# Reading a minibinder's interface with ribosomal protein uL22

The target is large ribosomal subunit protein uL22 from the Patescibacteria group: MAFEAKLKYLRISPRKVRLVADLVRGKKADEAQAILGFTVKRACLPVLKLLNSALANAKDVAQKDGSTLFISKITVDEGPTLKRILPRAKGKADRMMKRSSHITLVLDEKWPETEKVKKSKKVLNKKEESVVTDGENK

The starting design is a 68-residue helical minibinder: DEEEDVEEMIEELKRNFKYFTREYKEAKKQGDKKRARKFAYYVKLRYENLIIMYKKYPRVLEEKLKNQ

Folding the sequences together gives this model.
Amino acid sequence: MAFEAKLKYLRISPRKVRLVADLVRGKKADEAQAILGFTVKRACLPVLKLLNSALANAKDVAQKDGSTLFISKITVDEGPTLKRILPRAKGKADRMMKRSSHITLVLDEKWPETEKVKKSKKVLNKKEESVVTDGENK
Amino acid sequence: DEEEDVEEMIEELKRNFKYFTREYKEAKKQGDKKRARKFAYYVKLRYENLIIMYKKYPRVLEEKLKNQ
Repeated sequence: MAFEAKLKYLRISPRKVRLVADLVRGKKADEAQAILGFTVKRACLPVLKLLNSALANAKDVAQKDGSTLFISKITVDEGPTLKRILPRAKGKADRMMKRSSHITLVLDEKWPETEKVKKSKKVLNKKEESVVTDGENK
Repeated sequence: DEEEDVEEMIEELKRNFKYFTREYKEAKKQGDKKRARKFAYYVKLRYENLIIMYKKYPRVLEEKLKNQ
């Protein structure tokens, strides 16, 4: 069963919102809450509120705790762009382009946590792991 | 600029990863088990974020390695 929430007309460009969405796509709801909490970007609070809305829907409709839910889909579409020409500034007339975004977030049920034990993490990208680890040991 | 936005995100992720790792090590030295577990969890989440970003934007990783 899937629980959906939408946020329309967010006054942040879709490109910037998509970067935040990429960080949380596929994460458990609680993991996404933590990520959105410590990431310093303007789009984080709106996305967090949207996630909490979807969690509230899941609790109200199906009485499901957020601990079994993950973000199965998060998409960002371009909304209307407000183009207004107000008093000119320095010969530029199009400084008032305000882009907007529409966000769709879907929560879905995940396997109970007792099933997670098996996923042995053979990080096949050993060089990337080494770079991240070695770079931080300065 | 689209490339700049990606680079800024990756740099923030790296700063946070380094900061959380340092906080984890200090918490372990002080025997503060609750804080050590919290920061270990944050390190894991940021590490996973970095993997996703480098997979999606591999050019940024290649440029960084080349400039070093």

The site combines the target's hydrophobic L19, L23, I35 and F38 with charged residues such as R15, D22, K27, E31 and K41. The binder meets it mainly with its first two helices. All structures and binding effects here are computed, and none has been measured.

Each mutant is built on and compared with the reference, the best design so far. Swaps are always in the binder.

## E2->Q, L13->M and I52->F

What do three swaps across two helices do? Prediction: a large loss. In the reference, E2 rests against target R15, L13 meets target L23, and I52 grazes target D22 and K27. The mutant cannot be placed reliably, so its contacts are unknown.

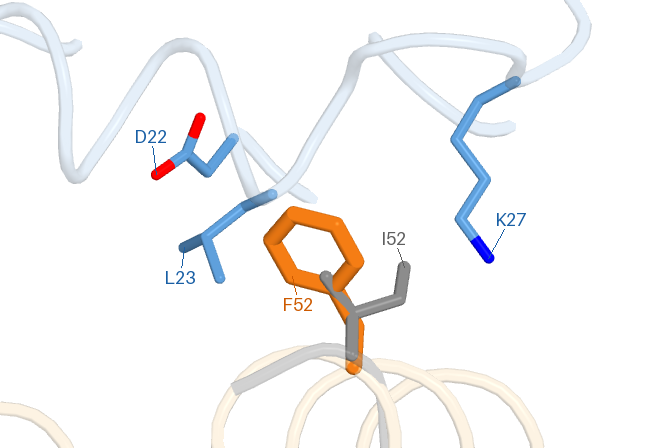
I52->F overlaid on the reference pose near D22, L23 and K27, with the old side chain gray, the new one orange and target residues blue. These views use one predicted model apiece and draw its polar contacts as dashes; only those that persist from model to model count as bonds in the text.

## E2->D

What if this helix 1 acid is one carbon shorter? Prediction: affinity decreases sharply. No dependable pose emerges. Aspartate keeps the charge, so glutamate's reach toward target R15, or its greater helix propensity, may matter.

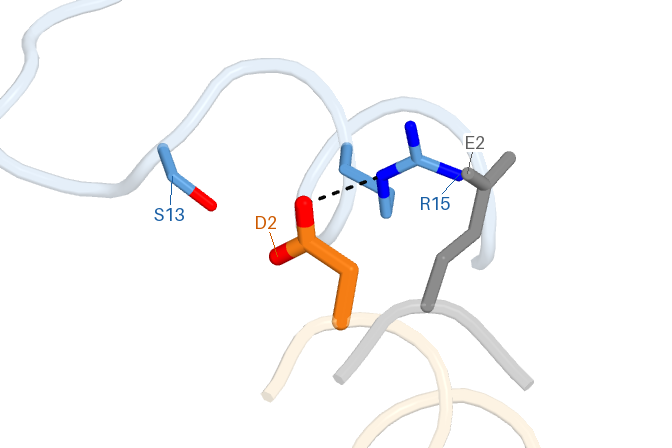
E2->D beside target S13 and R15.

## Y42->R

Can arginine replace an aromatic on helix 2? Prediction: strongly deleterious. Y42 lies against target F38, while arginine only brushes target A34. Binder L45 and R46 also lose F38, and new contacts there from binder N16 and Y19 apparently fail to compensate.

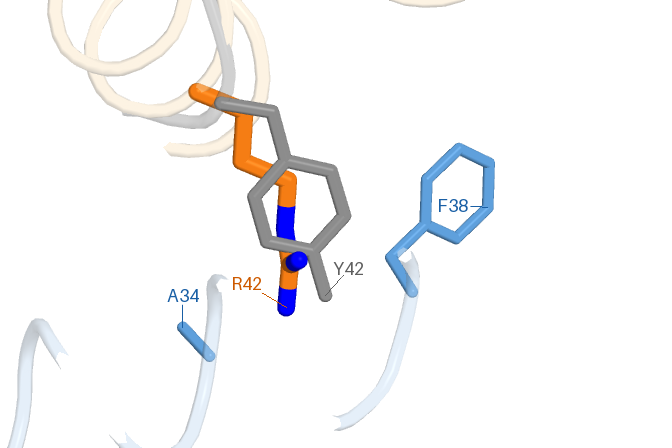
Y42->R with target A34 and F38.

## E12->I

How does a hydrophobe fare opposite the target's loop? Prediction: a loss. E12, on helix 1, hydrogen-bonds to the backbone of target V40 and forms a salt bridge with target K41. Isoleucine touches target T39 and K41 but can make neither bond. Despite some new contacts elsewhere, the binder also loses packing against target L23 and F38.

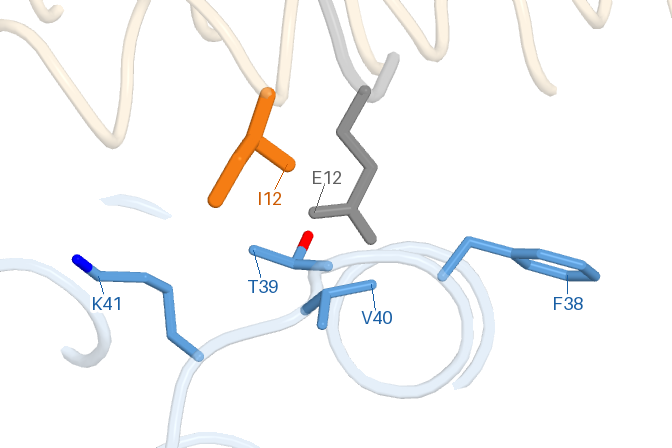
E12->I along target F38, T39, V40 and K41.

## F17->L, R46->N and K56->Y

What about one swap in helix 1 and two in helix 2? Prediction: the effect is strongly negative. F17 has no lasting target contact, but R46 engages target F38 and T39, and K56 pairs with target D22. The mutant's pose is uncertain, and no swap can be singled out.

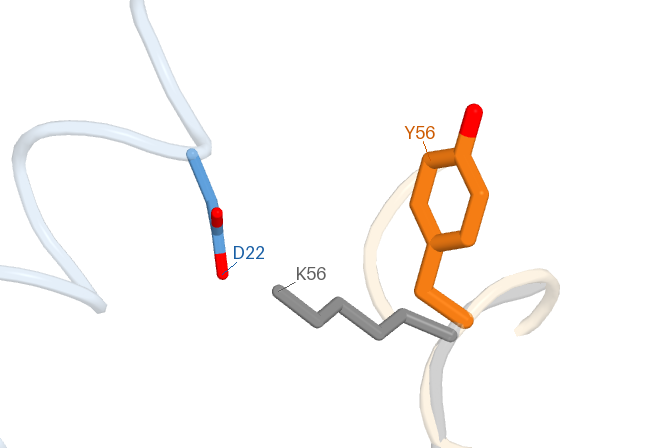
K56->Y overlaid on the reference pose beside target D22.

## V6->F, E12->D and Y47->R

How do a new ring, a shorter acid and an added charge combine? Prediction: affinity falls steeply. V6 sits against target L19, E12 binds the loop, and Y47 makes no regular contact. Crowding or lost reach could contribute, but there is no trustworthy pose to check.

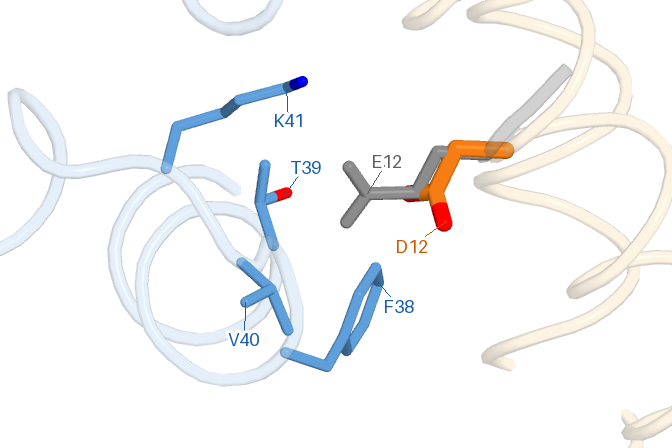
E12->D overlaid on the reference pose near target F38 through K41.

## D1->S, R46->T and E48->Y

What happens when three charges are removed? Prediction: a gain. S1 brushes target R15, where D1 had no stable contact. T46 only grazes target F38 and gives up arginine's hydrogen bond to target T39, while Y48 forfeits the salt bridge to target K27.

The binder shifts, however: its D5 meets target K16, its M9 reaches target V20, and its N16 hydrogen-bonds to the backbone of target F38. This new seating may explain the gain, though no single swap can take credit. The mutant becomes the reference.

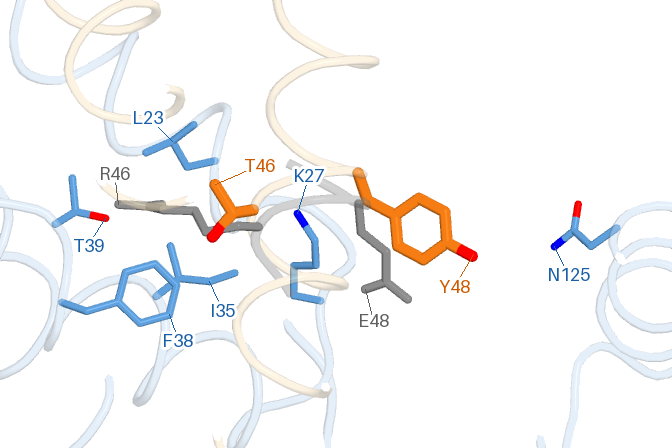
R46->T and E48->Y among target L23, K27, I35, F38 and T39.

## L13->M

Does a more flexible hydrophobe suit this helix 1 position? Prediction: deleterious. Both side chains touch target L23, so the contacts leave the result unexplained. Branched leucine may simply fit more snugly.

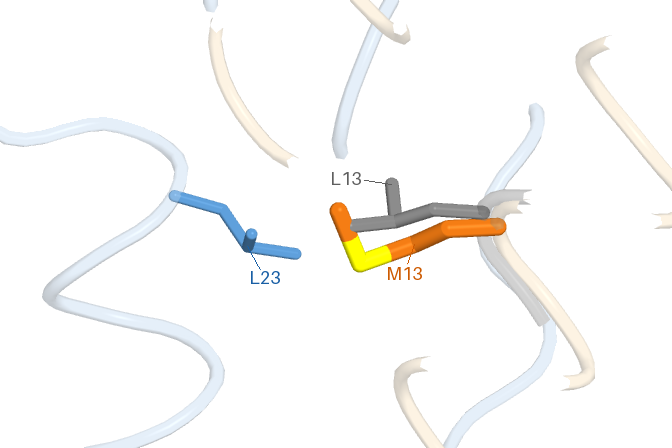
L13->M against target L23.

## D5->L, V6->I and F20->N

What comes of three swaps along helix 1? Prediction: affinity decreases. L5 still touches target K16 but lacks aspartate's salt bridge to target R15. I6 and N20 keep only faint contact with target L19 and F38, respectively, and binder M53 leaves target L23. Any of these changes could contribute.

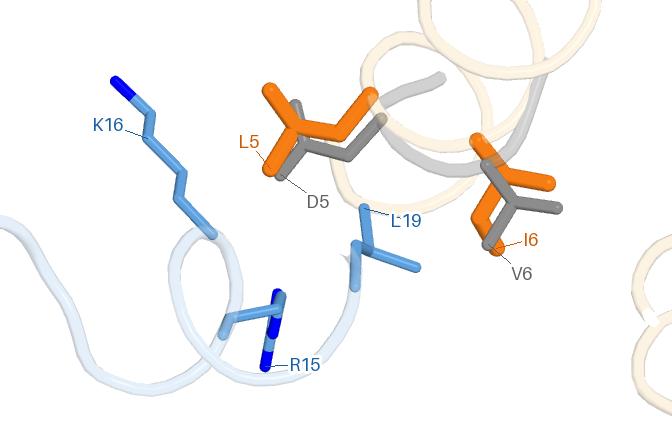
D5->L and V6->I facing target R15, K16 and L19.

## S1->E

What does an acid at the N-terminus do? Prediction: the effect is negative. Glutamate might be expected to pair with target R15, but like serine it only skims that residue. The contacts offer no clear cause.

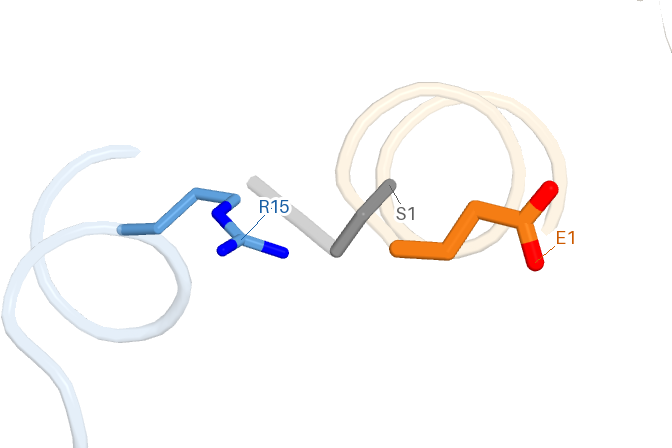
S1->E near target R15.

## F20->A

What if this helix 1 ring is trimmed to a methyl? Prediction: a large loss. F20 leans on target F38, which alanine does not reach. Binder Y19 picks up F38 and Y48 meets target K27, but the hydrogen bonds from binder N16 and N49 to the target backbone disappear. The ring probably helps seat both helices.

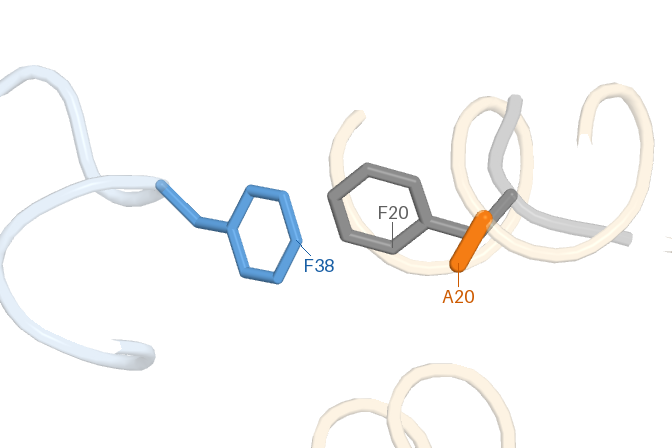
F20->A opposite target F38.

## K56->F

Can a ring stand in for lysine at the end of helix 2? Prediction: affinity drops sharply. K56 lies near the like charge of target R25, but it also forms a salt bridge with target D22. With phenylalanine, no reliable pose is found, suggesting that the bridge outweighs any repulsion.

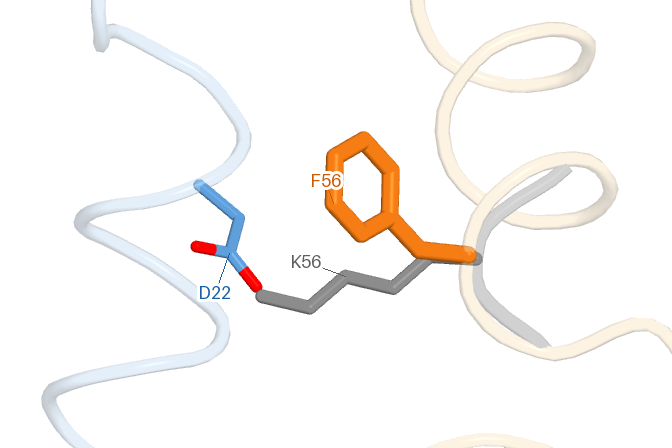
K56->F overlaid on the reference pose next to target D22.

## L45->V

How does a smaller hydrophobe do in the middle of helix 2? Prediction: strongly deleterious. L45 spans target E31, I35 and F38. Valine keeps I35 and touches target K27, but the binder shifts and its N16 loses the backbone hydrogen bond. Leucine's length seems necessary to fill this space.

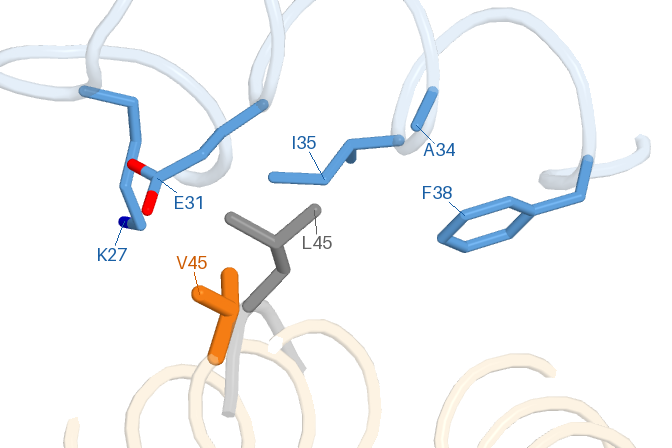
L45->V among target K27, E31, A34, I35 and F38.

## N49->L

What if a helix 2 amide becomes a hydrophobe of similar size? Prediction: a loss. N49 hydrogen-bonds to target K27 and the backbone of target L23. Leucine stays against L23 and adds target I35, but that packing apparently cannot repay the lost bonds.

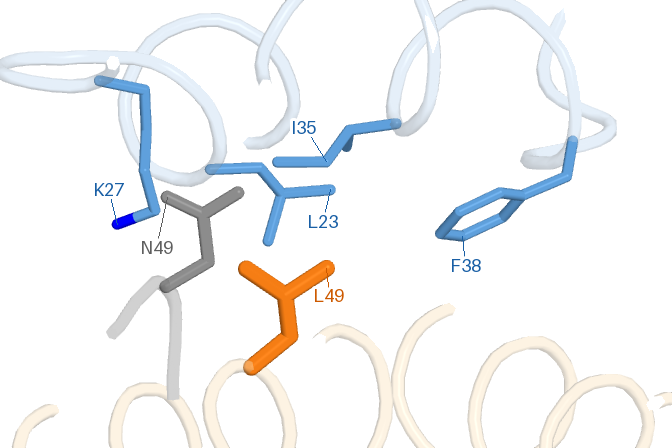
N49->L with target L23, K27, I35 and F38.

## D5->E, M53->K and Y57->W

What do a longer acid, a new lysine and a larger ring do together? Prediction: the effect is strongly negative. In the reference, D5 pairs with target R15, M53 covers target L23, and Y57, just past helix 2, meets target L19. Placing a charge against L23 is a plausible problem, but the mutant's pose is unresolved and the swaps are not separated.

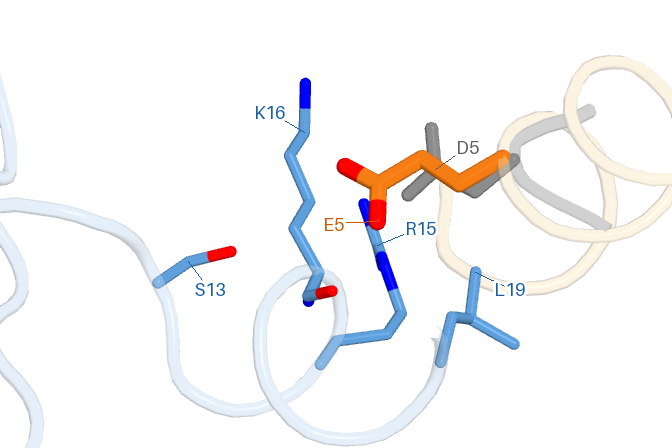
D5->E overlaid on the reference pose near target S13, R15, K16 and L19.

## E12->T

How does a small polar residue fare opposite the loop? Prediction: beneficial. Threonine gives up glutamate's hydrogen bond to target V40 and only lightly touches target T39, V40 and K41, so its contacts do not explain the gain. Being smaller and more polar than isoleucine may help, though that swap was made in an earlier reference. This mutant becomes the reference.

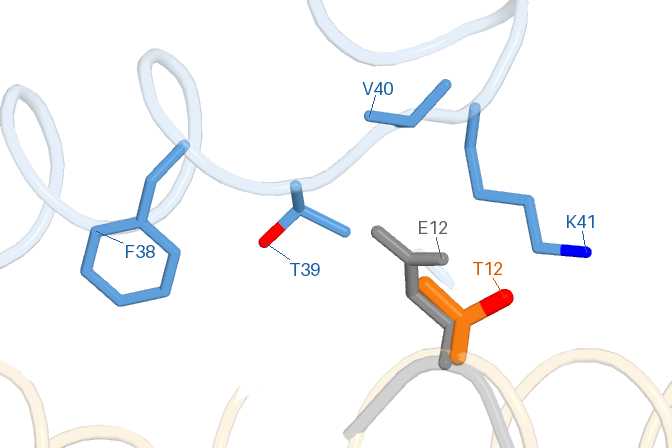
E12->T beside target F38, T39, V40 and K41.

## K64->A

What about trimming a lysine on helix 3? Prediction: neutral. Neither side chain makes lasting contact with the target. Binder T12 settles closer to target K41, to little effect, and the reference stays.

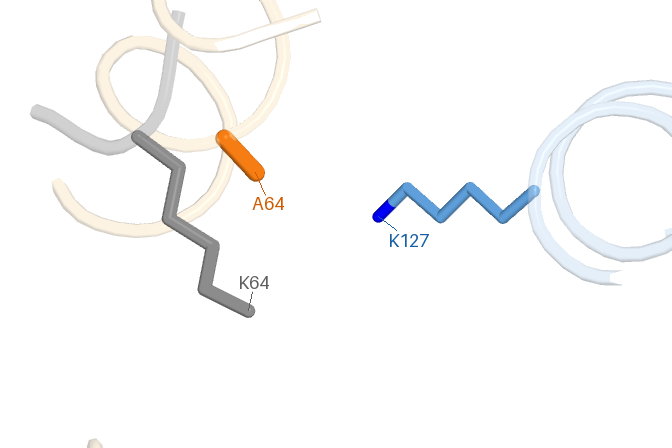
K64->A near target K127, with the reference binder overlaid on the mutant's pose.

## The final design

The best design carries D1->S, E12->T, R46->T and E48->Y: SEEEDVEEMIETLKRNFKYFTREYKEAKKQGDKKRARKFAYYVKLTYYNLIIMYKKYPRVLEEKLKNQ

It shows a large predicted gain over the start, with a confidently modelled interface.

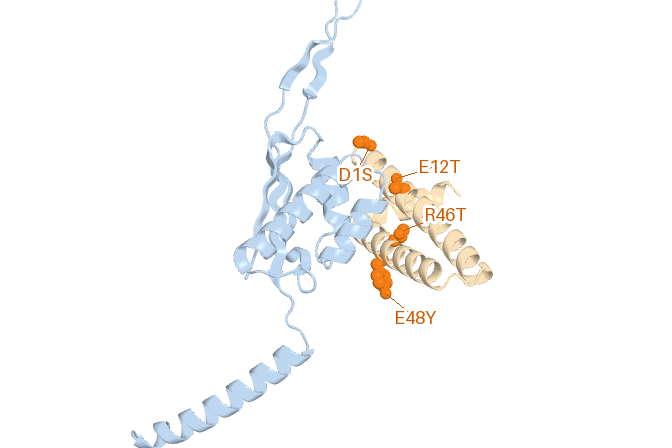
The final complex, with the target pale blue, the binder pale orange and side chains changed from the start as orange spheres.

## What this target wants

The predictions favor substantial hydrophobic side chains around target F38: aromatics at binder positions 20 and 42, and leucine at 45. Binder V6, M9, M53 and Y57 cover the patch formed by target L19, V20 and L23, and leucine is preferred to methionine at binder position 13.

Around this packing, they favor keeping binder N49 for its hydrogen bonds, K56 for target D22, and E2 beside target R15. Binder N16 bonds to the backbone of target F38, while binder D5 and E8 pair with target R15 and K41, though these are not tested individually. Threonine is favored at binder position 12, and S1, T46 and Y48 are supported as a set.

The swaps predicted to be worth avoiding shrink or add charge to the residues around target F38, shorten binder E2, put glutamate at position 1, or replace the polar side chains at 12, 49 and 56 with hydrophobes.